Q: The target is a Haem-binding uptake Tiki superfamily ChaN domain-containing protein from an Acidobacteriota bacterium.

Target sequence: MEFAKANGLDVVAANAPRRYVNLVSRKGKNSLNLLSDEAKRWIAPLPYADASARYTNKFIKLMGSGGNLTHQDDNQRKLLEAQSLWDATMAFSISESLSRVKNPLIIHVNGAFHSEEGLGIPEHLKIYSPKARFIVITIRRENSLTFDPSKHLNLGDFLILTRQEATN

Starting minibinder: RLPPVDAELEPGESVTADVPPRDDPDAEPANLKRITATFPADDLLHLHIEHRGGAASIDAALPPGDRVRVITPVN

In silico complex, binder last:
Amino acid sequence: MEFAKANGLDVVAANAPRRYVNLVSRKGKNSLNLLSDEAKRWIAPLPYADASARYTNKFIKLMGSGGNLTHQDDNQRKLLEAQSLWDATMAFSISESLSRVKNPLIIHVNGAFHSEEGLGIPEHLKIYSPKARFIVITIRRENSLTFDPSKHLNLGDFLILTRQEATN
Amino acid sequence: RLPPVDAELEPGESVTADVPPRDDPDAEPANLKRITATFPADDLLHLHIEHRGGAASIDAALPPGDRVRVITPVN
């Protein structure tokens, strides 16, 4: 899902290779410490931060309908650590791009879970670039354009609600 | 901090959030100057972002016929 292309700016989309994300989902984040120095170049610096309590609670809530995993707390931890590898790697890539350009403007496009409420990528970016300023723009498709503070208040600094049109 | 915006857009319409000057006279001027959301066609959302170093745009594809509301949530 799916933003169109950015125009007239630096767009950064350096993701952790899927094989390392999958490794963490199976074996946990400490398994990355055994990677060669060459392999480590493709991911965030180790160790990367654990997910915040808020991000963790959102993740667990999302997984609640699919909480059929054996050893559920341990499996959830590994999946959460894999998500955080993704977020940290993207945030580190943004941070490196910011340091290379004077007066940079970077637009990063990601799935909503990785940035909404200022969680995920923004949390890691604060660690790697504490002085960086960012705006979270969230596009959320709903059944209604009605603003609901319980759902929408914290989704982003600039919120765009869309609704499927029945007739127009 | 973005100014209050709340607009339901028809195709062809736009709305702009202009970032006000900082309240602290000793602070550096804000990098972000404005965000403009334009709904140029029933299947496209256009975001134009202006800052001290220039401007940039991004397009987001929408399912045809979607309606759009742009909000800066305020606490």
């Amino acid at each position: 899902m799916e933003f169109a292309k950015a125009n007239g700016l630096d767009v950064v989309a350096a993701n952790a290779p899927r094989r390392y994300v999958n490794l963490v989902s199976r074996k946990g984040k400490n398994s990355l410490n055994l990677l060669s120095d060459e392999a480590k170049r493709w991911i965030a610096p180790l160790p990367y931060a654990d997910a915040s309590a808020r991000y963790t609670n959102k993740f667990i809530k999302l997984m609640g309908s699919g909480g059929n995993l054996t050893h559920q707390d341990d499996n959830q931890r590994k999946l959460l650590e894999a998500q955080s590898l993704w977020d940290a790697t993207m945030a580190f890539s943004i941070s490196e791009s910011l340091s290379r350009v004077k007066n940079p403007l970077i637009i990063h496009v990601n799935g909503a879970f990785h940035s909404e409420e200022g969680l995920g990528i923004p949390e890691h970016l604060k660690i790697y670039s504490p002085k960086a300023r960012f705006i979270v723009i969230t596009i959320r498709r709903e059944n209604s354009l009605t603003f609901d503070p319980s759902k929408h208040l914290n989704l982003g600094d600039f919120l765009i609600l869309t609704r499927q049109e029945a007739t127009n | 901090r973005l100014p209050p915006v709340d607009a339901e857009l028809e195709p062809g319409e736009s709305v702009t959030a202009d970032v006000p000057p900082r309240d602290d006279p000793d602070a550096e001027p804000a990098n972000l100057k404005r965000i403009t959301a334009t709904f140029p066609a029933d299947d496209l959302l256009h975001l134009h972002i202006e800052h001290r170093g220039g401007a940039a745009s991004i397009d987001a594809a929408l399912p045809p016929g979607d309606r759009v509301r742009v909000i800066t949530p305020v606490n």

A: All structures and binding outcomes here are predicted rather than measured.

Q: What comes of isoleucine in place of Ala56 and asparagine in place of Asp59, in the binder's fifth strand?

A: The modelled interaction gets weaker, so the starting design stays. Position 56 shifts from target Leu9 to Ile107, position 59 loses its backbone hydrogen bond with target Ala4, and binder Ile49 leaves target Leu105 and Ile107. The strands may sit less well, but neither swap can be blamed alone.

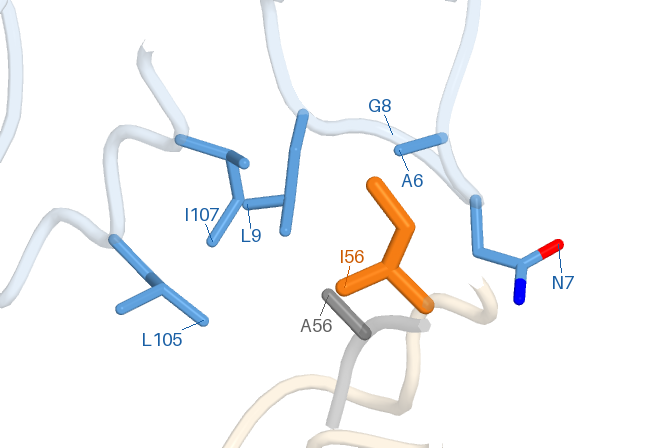
Isoleucine in place of Ala56 near target Leu9 and Ile107, with the old side chain gray, the new one orange and target residues blue. Only one of the repeated predictions is pictured each time, with dashes for its possible hydrogen bonds; the discussion ignores those that don't recur across predictions.

Q: And phenylalanine in place of Ile71, in the binder's sixth strand?

A: It comes out behind in the prediction and is dropped. The ring keeps isoleucine's contacts with target Phe147 and Leu161 and adds packing against Leu159, so the contacts don't explain the loss.

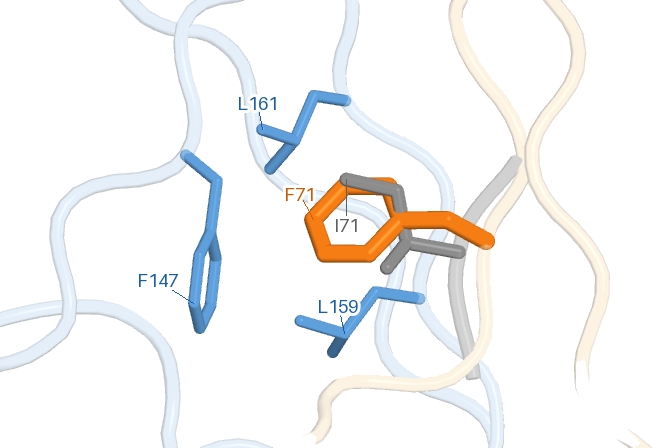
Phenylalanine in place of Ile71, beside target Phe147, Leu159 and Leu161.

Q: What about threonine in place of Asp66, in the same strand?

A: It brings a large predicted gain, making this the best design so far. Aspartate forms a salt bridge with target Arg141 and touches Arg163, whereas threonine rests against target Thr162. Elsewhere, binder Val19 and Pro21 join the interface while Leu2 and Leu32 leave it. Threonine's branched side chain suits strands and may seat the binder better, outweighing the lost charge pair.

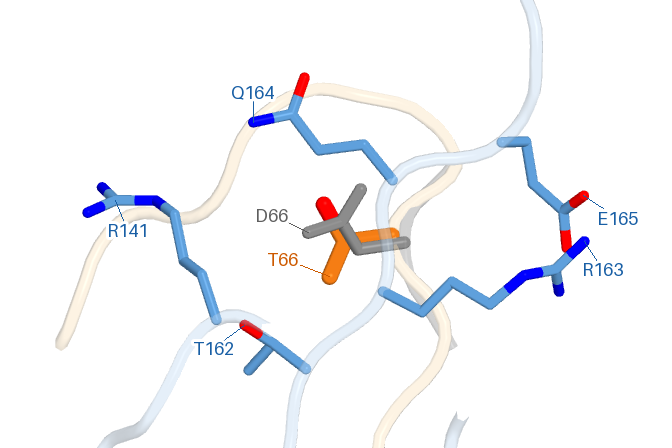
Threonine in place of Asp66, with target Arg141, Thr162 and Arg163.

Q: How does serine in place of Arg69, further along that strand, fare?

A: The predicted effect is negative, so arginine stays. Both residues touch target Leu145 and hydrogen-bond to the backbones of Leu145 and Leu161. Binder His51 loses target Leu105, but new backbone bonds appear elsewhere, leaving the cause unclear. Serine may simply cover less surface.

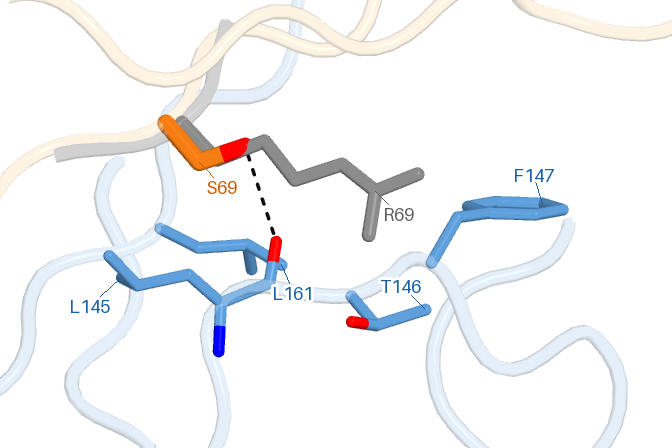
Serine in place of Arg69, near target Leu145 and Leu161.

Q: What happens with phenylalanine in place of Lys33 in the binder's third strand, plus arginine in place of Gly54 in its fifth?

A: The pair is computed to be favorable and joins Thr66 in the best design so far. Lysine touches only target Ile135, while the ring also spans Arg133 and Phe134. Glycine has no steady partner, while arginine hydrogen-bonds to the backbones of target Lys102 and Asn103 and lies against Asn103 and Leu105. Broader packing and new polar anchors plausibly help, though the trial cannot divide the credit.

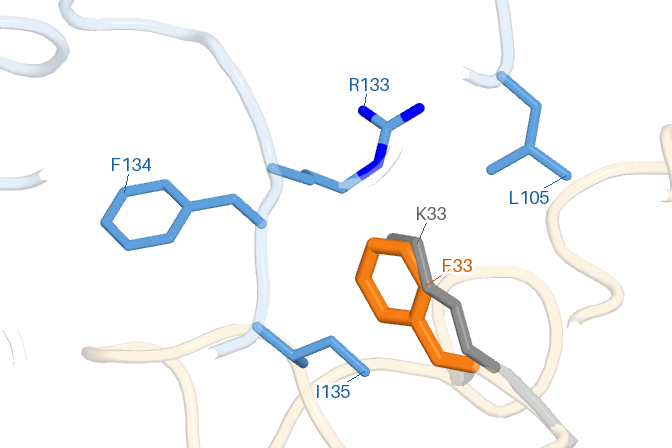
Phenylalanine in place of Lys33, alongside target Arg133, Phe134 and Ile135.

Q: And tyrosine in place of Phe33 with glutamate in place of Asp59, in those same strands?

A: The prediction is about level, and neither is kept. Tyrosine retains the ring's contacts and adds hydrogen bonds to the backbones of target Arg133 and Phe134, perhaps only replacing bonds to water. Either acid at position 59 merely grazes the target.

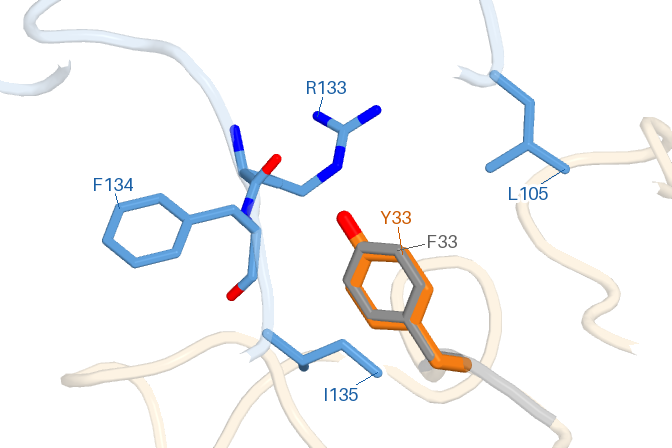
Tyrosine in place of Phe33, with target Arg133, Phe134 and Ile135.

Q: What does leucine in place of Pro63, in a binder loop, do?

A: It is computed to be neutral, so proline remains. Both lean on target Gln164, and the larger hydrophobic side chain finds no new partner.

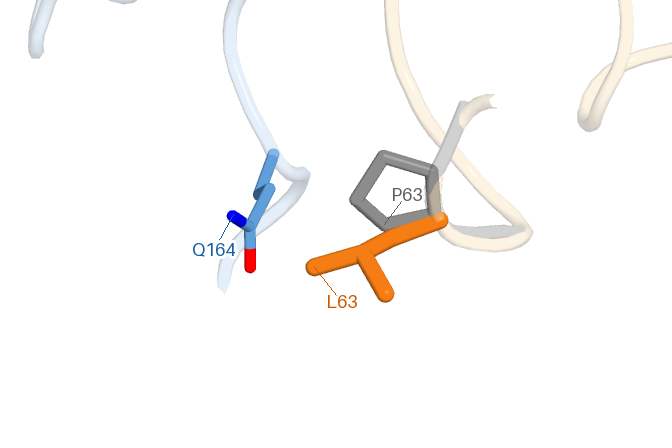
Leucine in place of Pro63, next to target Gln164.

Q: How about threonine in place of Ile58 and tyrosine in place of Ile71, in the binder's fifth and sixth strands?

A: The modelled interaction hardly changes, and both are set aside. Threonine preserves the contact with target Ile107. Tyrosine adds hydrogen bonds to the backbones of target Leu145 and Phe147, but binder Arg69 loses its own to Leu145, possibly an even trade.

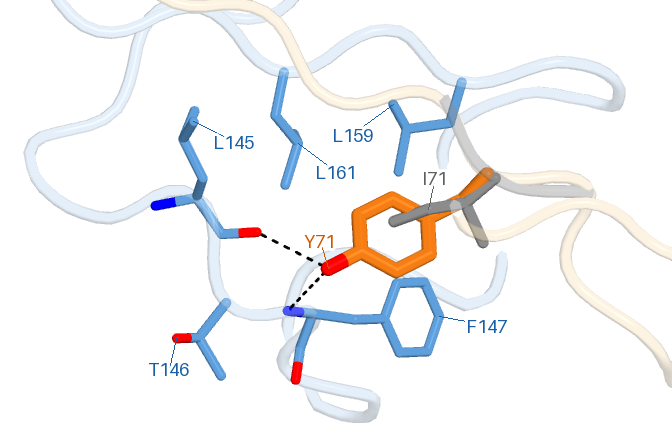
Tyrosine in place of Ile71, among target Leu145, Phe147, Leu159 and Leu161.

Q: What if tyrosine in place of Ile71 comes with valine in place of Ile35, in the binder's third strand?

A: That ties in the prediction, so both isoleucines stay. The shorter valine keeps target Phe158 but loses Ile135 and Ile137, while tyrosine gives up target Leu161. This hydrophobic surface seems to tolerate some thinning.

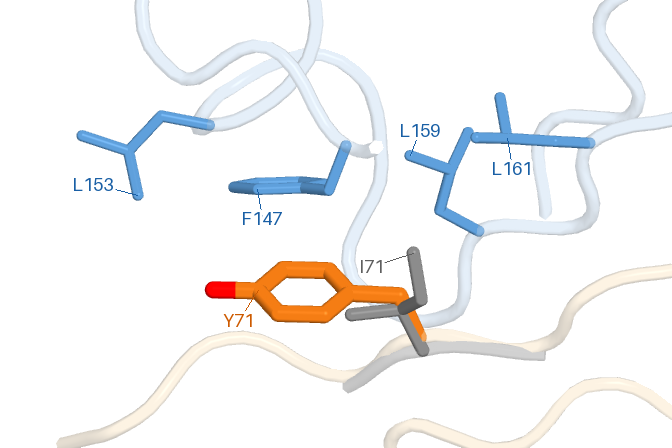
Tyrosine in place of Ile71, with target Phe147, Leu153, Leu159 and Leu161.

Q: In the binder's loops, what about asparagine in place of Arg22 and phenylalanine in place of Gly65?

A: There is no clear predicted gain or loss, and neither carries forward. Asparagine keeps the backbone pairing with target Phe134 but loses arginine's salt bridge to Asp157 and hydrogen bond to Glu117. Position 65, previously just brushing the target, gains a backbone bond with its Glu165 and touches Thr167, which may compensate.

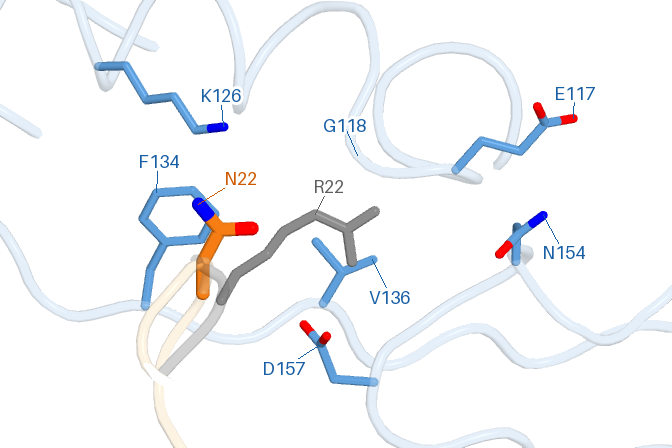
Asparagine in place of Arg22, near target Glu117, Phe134 and Asp157.

Q: And arginine in place of Val19, in the binder's second strand?

A: The predicted effect is negligible, so valine stays. Arginine gives up target Ile135 and hydrogen-bonds to the backbone of Asp157, forming no salt bridge despite their opposite charges.

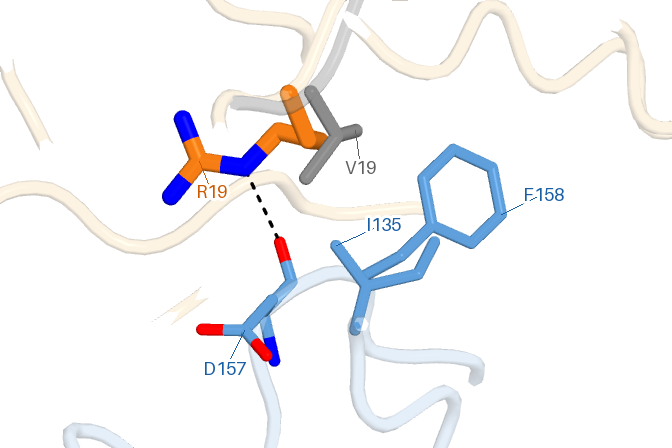
Arginine in place of Val19, beside target Ile135 and Asp157.

Q: How does the binder fare with methionine in place of Ile71?

A: It comes out even in the prediction and isn't adopted. The flexible hydrophobic chain reproduces isoleucine's contacts with target Phe147, Leu159 and Leu161.

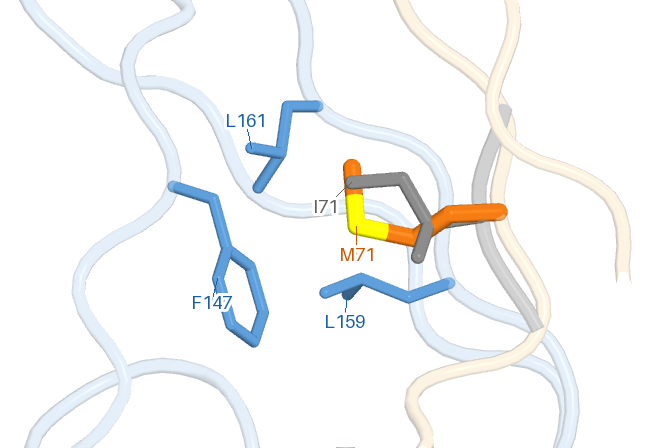
Methionine in place of Ile71, among target Phe147, Leu159 and Leu161.

Q: What about lysine in place of Thr72, one residue along?

A: Modelled binding holds steady, and threonine remains. Lysine still lies against target Phe158, plausibly through its hydrocarbon stem, though binder Pro73 loses target Leu153 and Leu159.

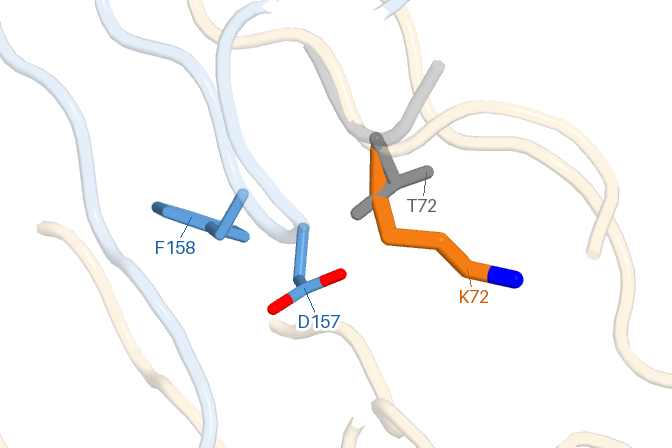
Lysine in place of Thr72, by target Asp157 and Phe158.

Q: And isoleucine in place of Ala60 with alanine in place of Val70, in the binder's fifth and sixth strands?

A: Together they are computed to be neutral and aren't kept. Isoleucine settles against target Glu2 and Ile139, which Ala60 only skims, and position 70 still reaches target Phe158. Bulk added at one site might offset bulk removed at the other.

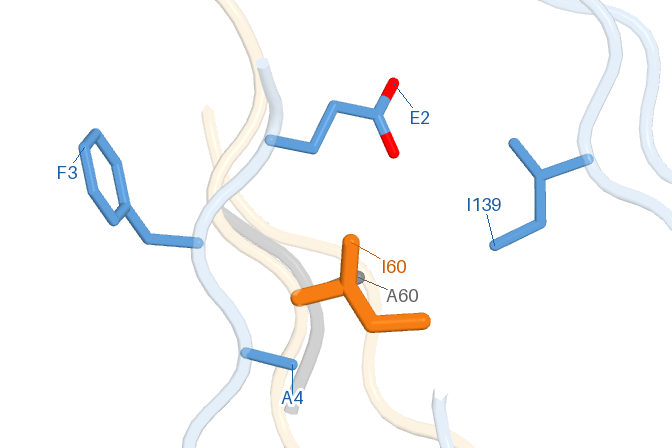
Isoleucine in place of Ala60, near target Glu2 and Ile139.

Q: What follows from isoleucine in place of Ala56 with tyrosine in place of Gly65, in the binder's fifth strand and the loop after it?

A: The prediction is much the same, so neither stays. Isoleucine adds target Ala6 to alanine's contacts with Leu105 and Ile107. Tyrosine bonds to target Glu165 through the backbone, with no steady packing for its ring.

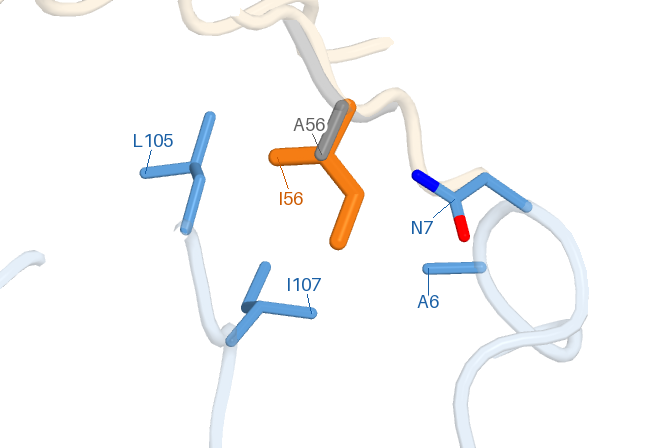
Isoleucine in place of Ala56, with target Ala6, Leu105 and Ile107.

Q: How about glutamine in place of Arg22 in a binder loop, and threonine in place of Arg67 in the sixth strand?

A: The modelled interaction is about as strong, and both arginines stay. Glutamine replaces the salt bridge to target Asp157 with a hydrogen bond and loses Glu117 and Gly118. Threonine keeps the backbone pairing with target Arg163 while removing a positive charge beside it, so reduced repulsion may balance lost attraction.

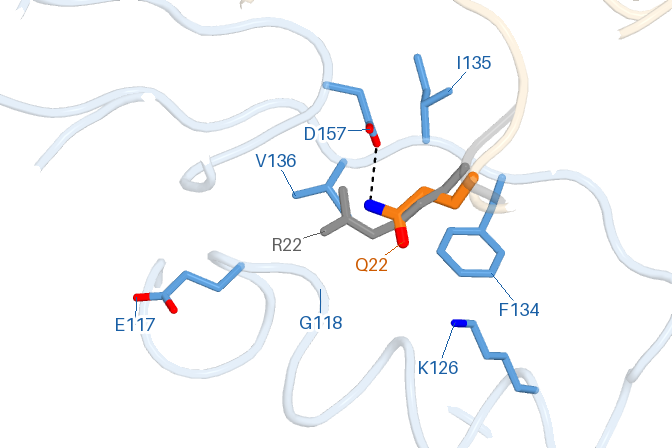
Glutamine in place of Arg22, near target Glu117, Phe134 and Asp157.

Q: Which design is best overall?

A: The one carrying Phe33, Arg54 and Thr66, which comes out far ahead of the start in the prediction: RLPPVDAELEPGESVTADVPPRDDPDAEPANLFRITATFPADDLLHLHIEHRGRAASIDAALPPGTRVRVITPVN

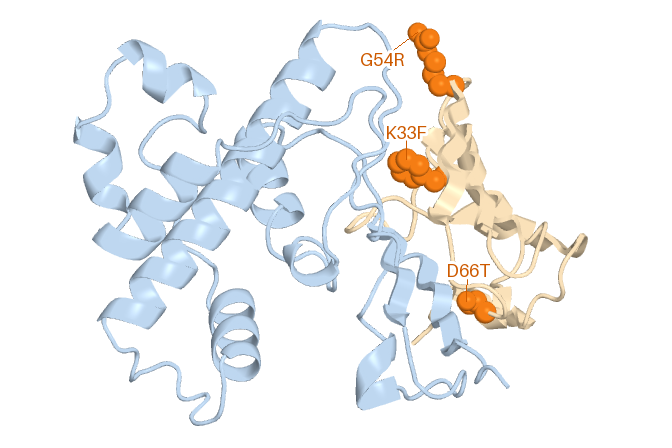
The whole final complex, with the target pale blue, the binder pale orange and side chains that differ from the start as orange spheres.

Q: What does this target want from a binder?

A: The predictions favor a strand that pairs with the backbone of target Leu159, Leu161 and Arg163. Alongside it, hydrophobic binder residues such as Ile35, Leu45, Leu47 and Ile58 cover target Ile135, Phe158, Ile160 and Ile107.

On the binder, the clearest predicted preference is threonine over aspartate at 66. An aromatic ring at 33 and arginine at 54 are favored as a pair. Position 71 suits isoleucine or methionine, and accepts tyrosine in the combinations tried.

The predictions argue against serine at 69 and, in the starting design, against phenylalanine at 71 or isoleucine at 56 combined with asparagine at 59. Extra contacts alone are a poor guide, since several variants add them with no predicted gain.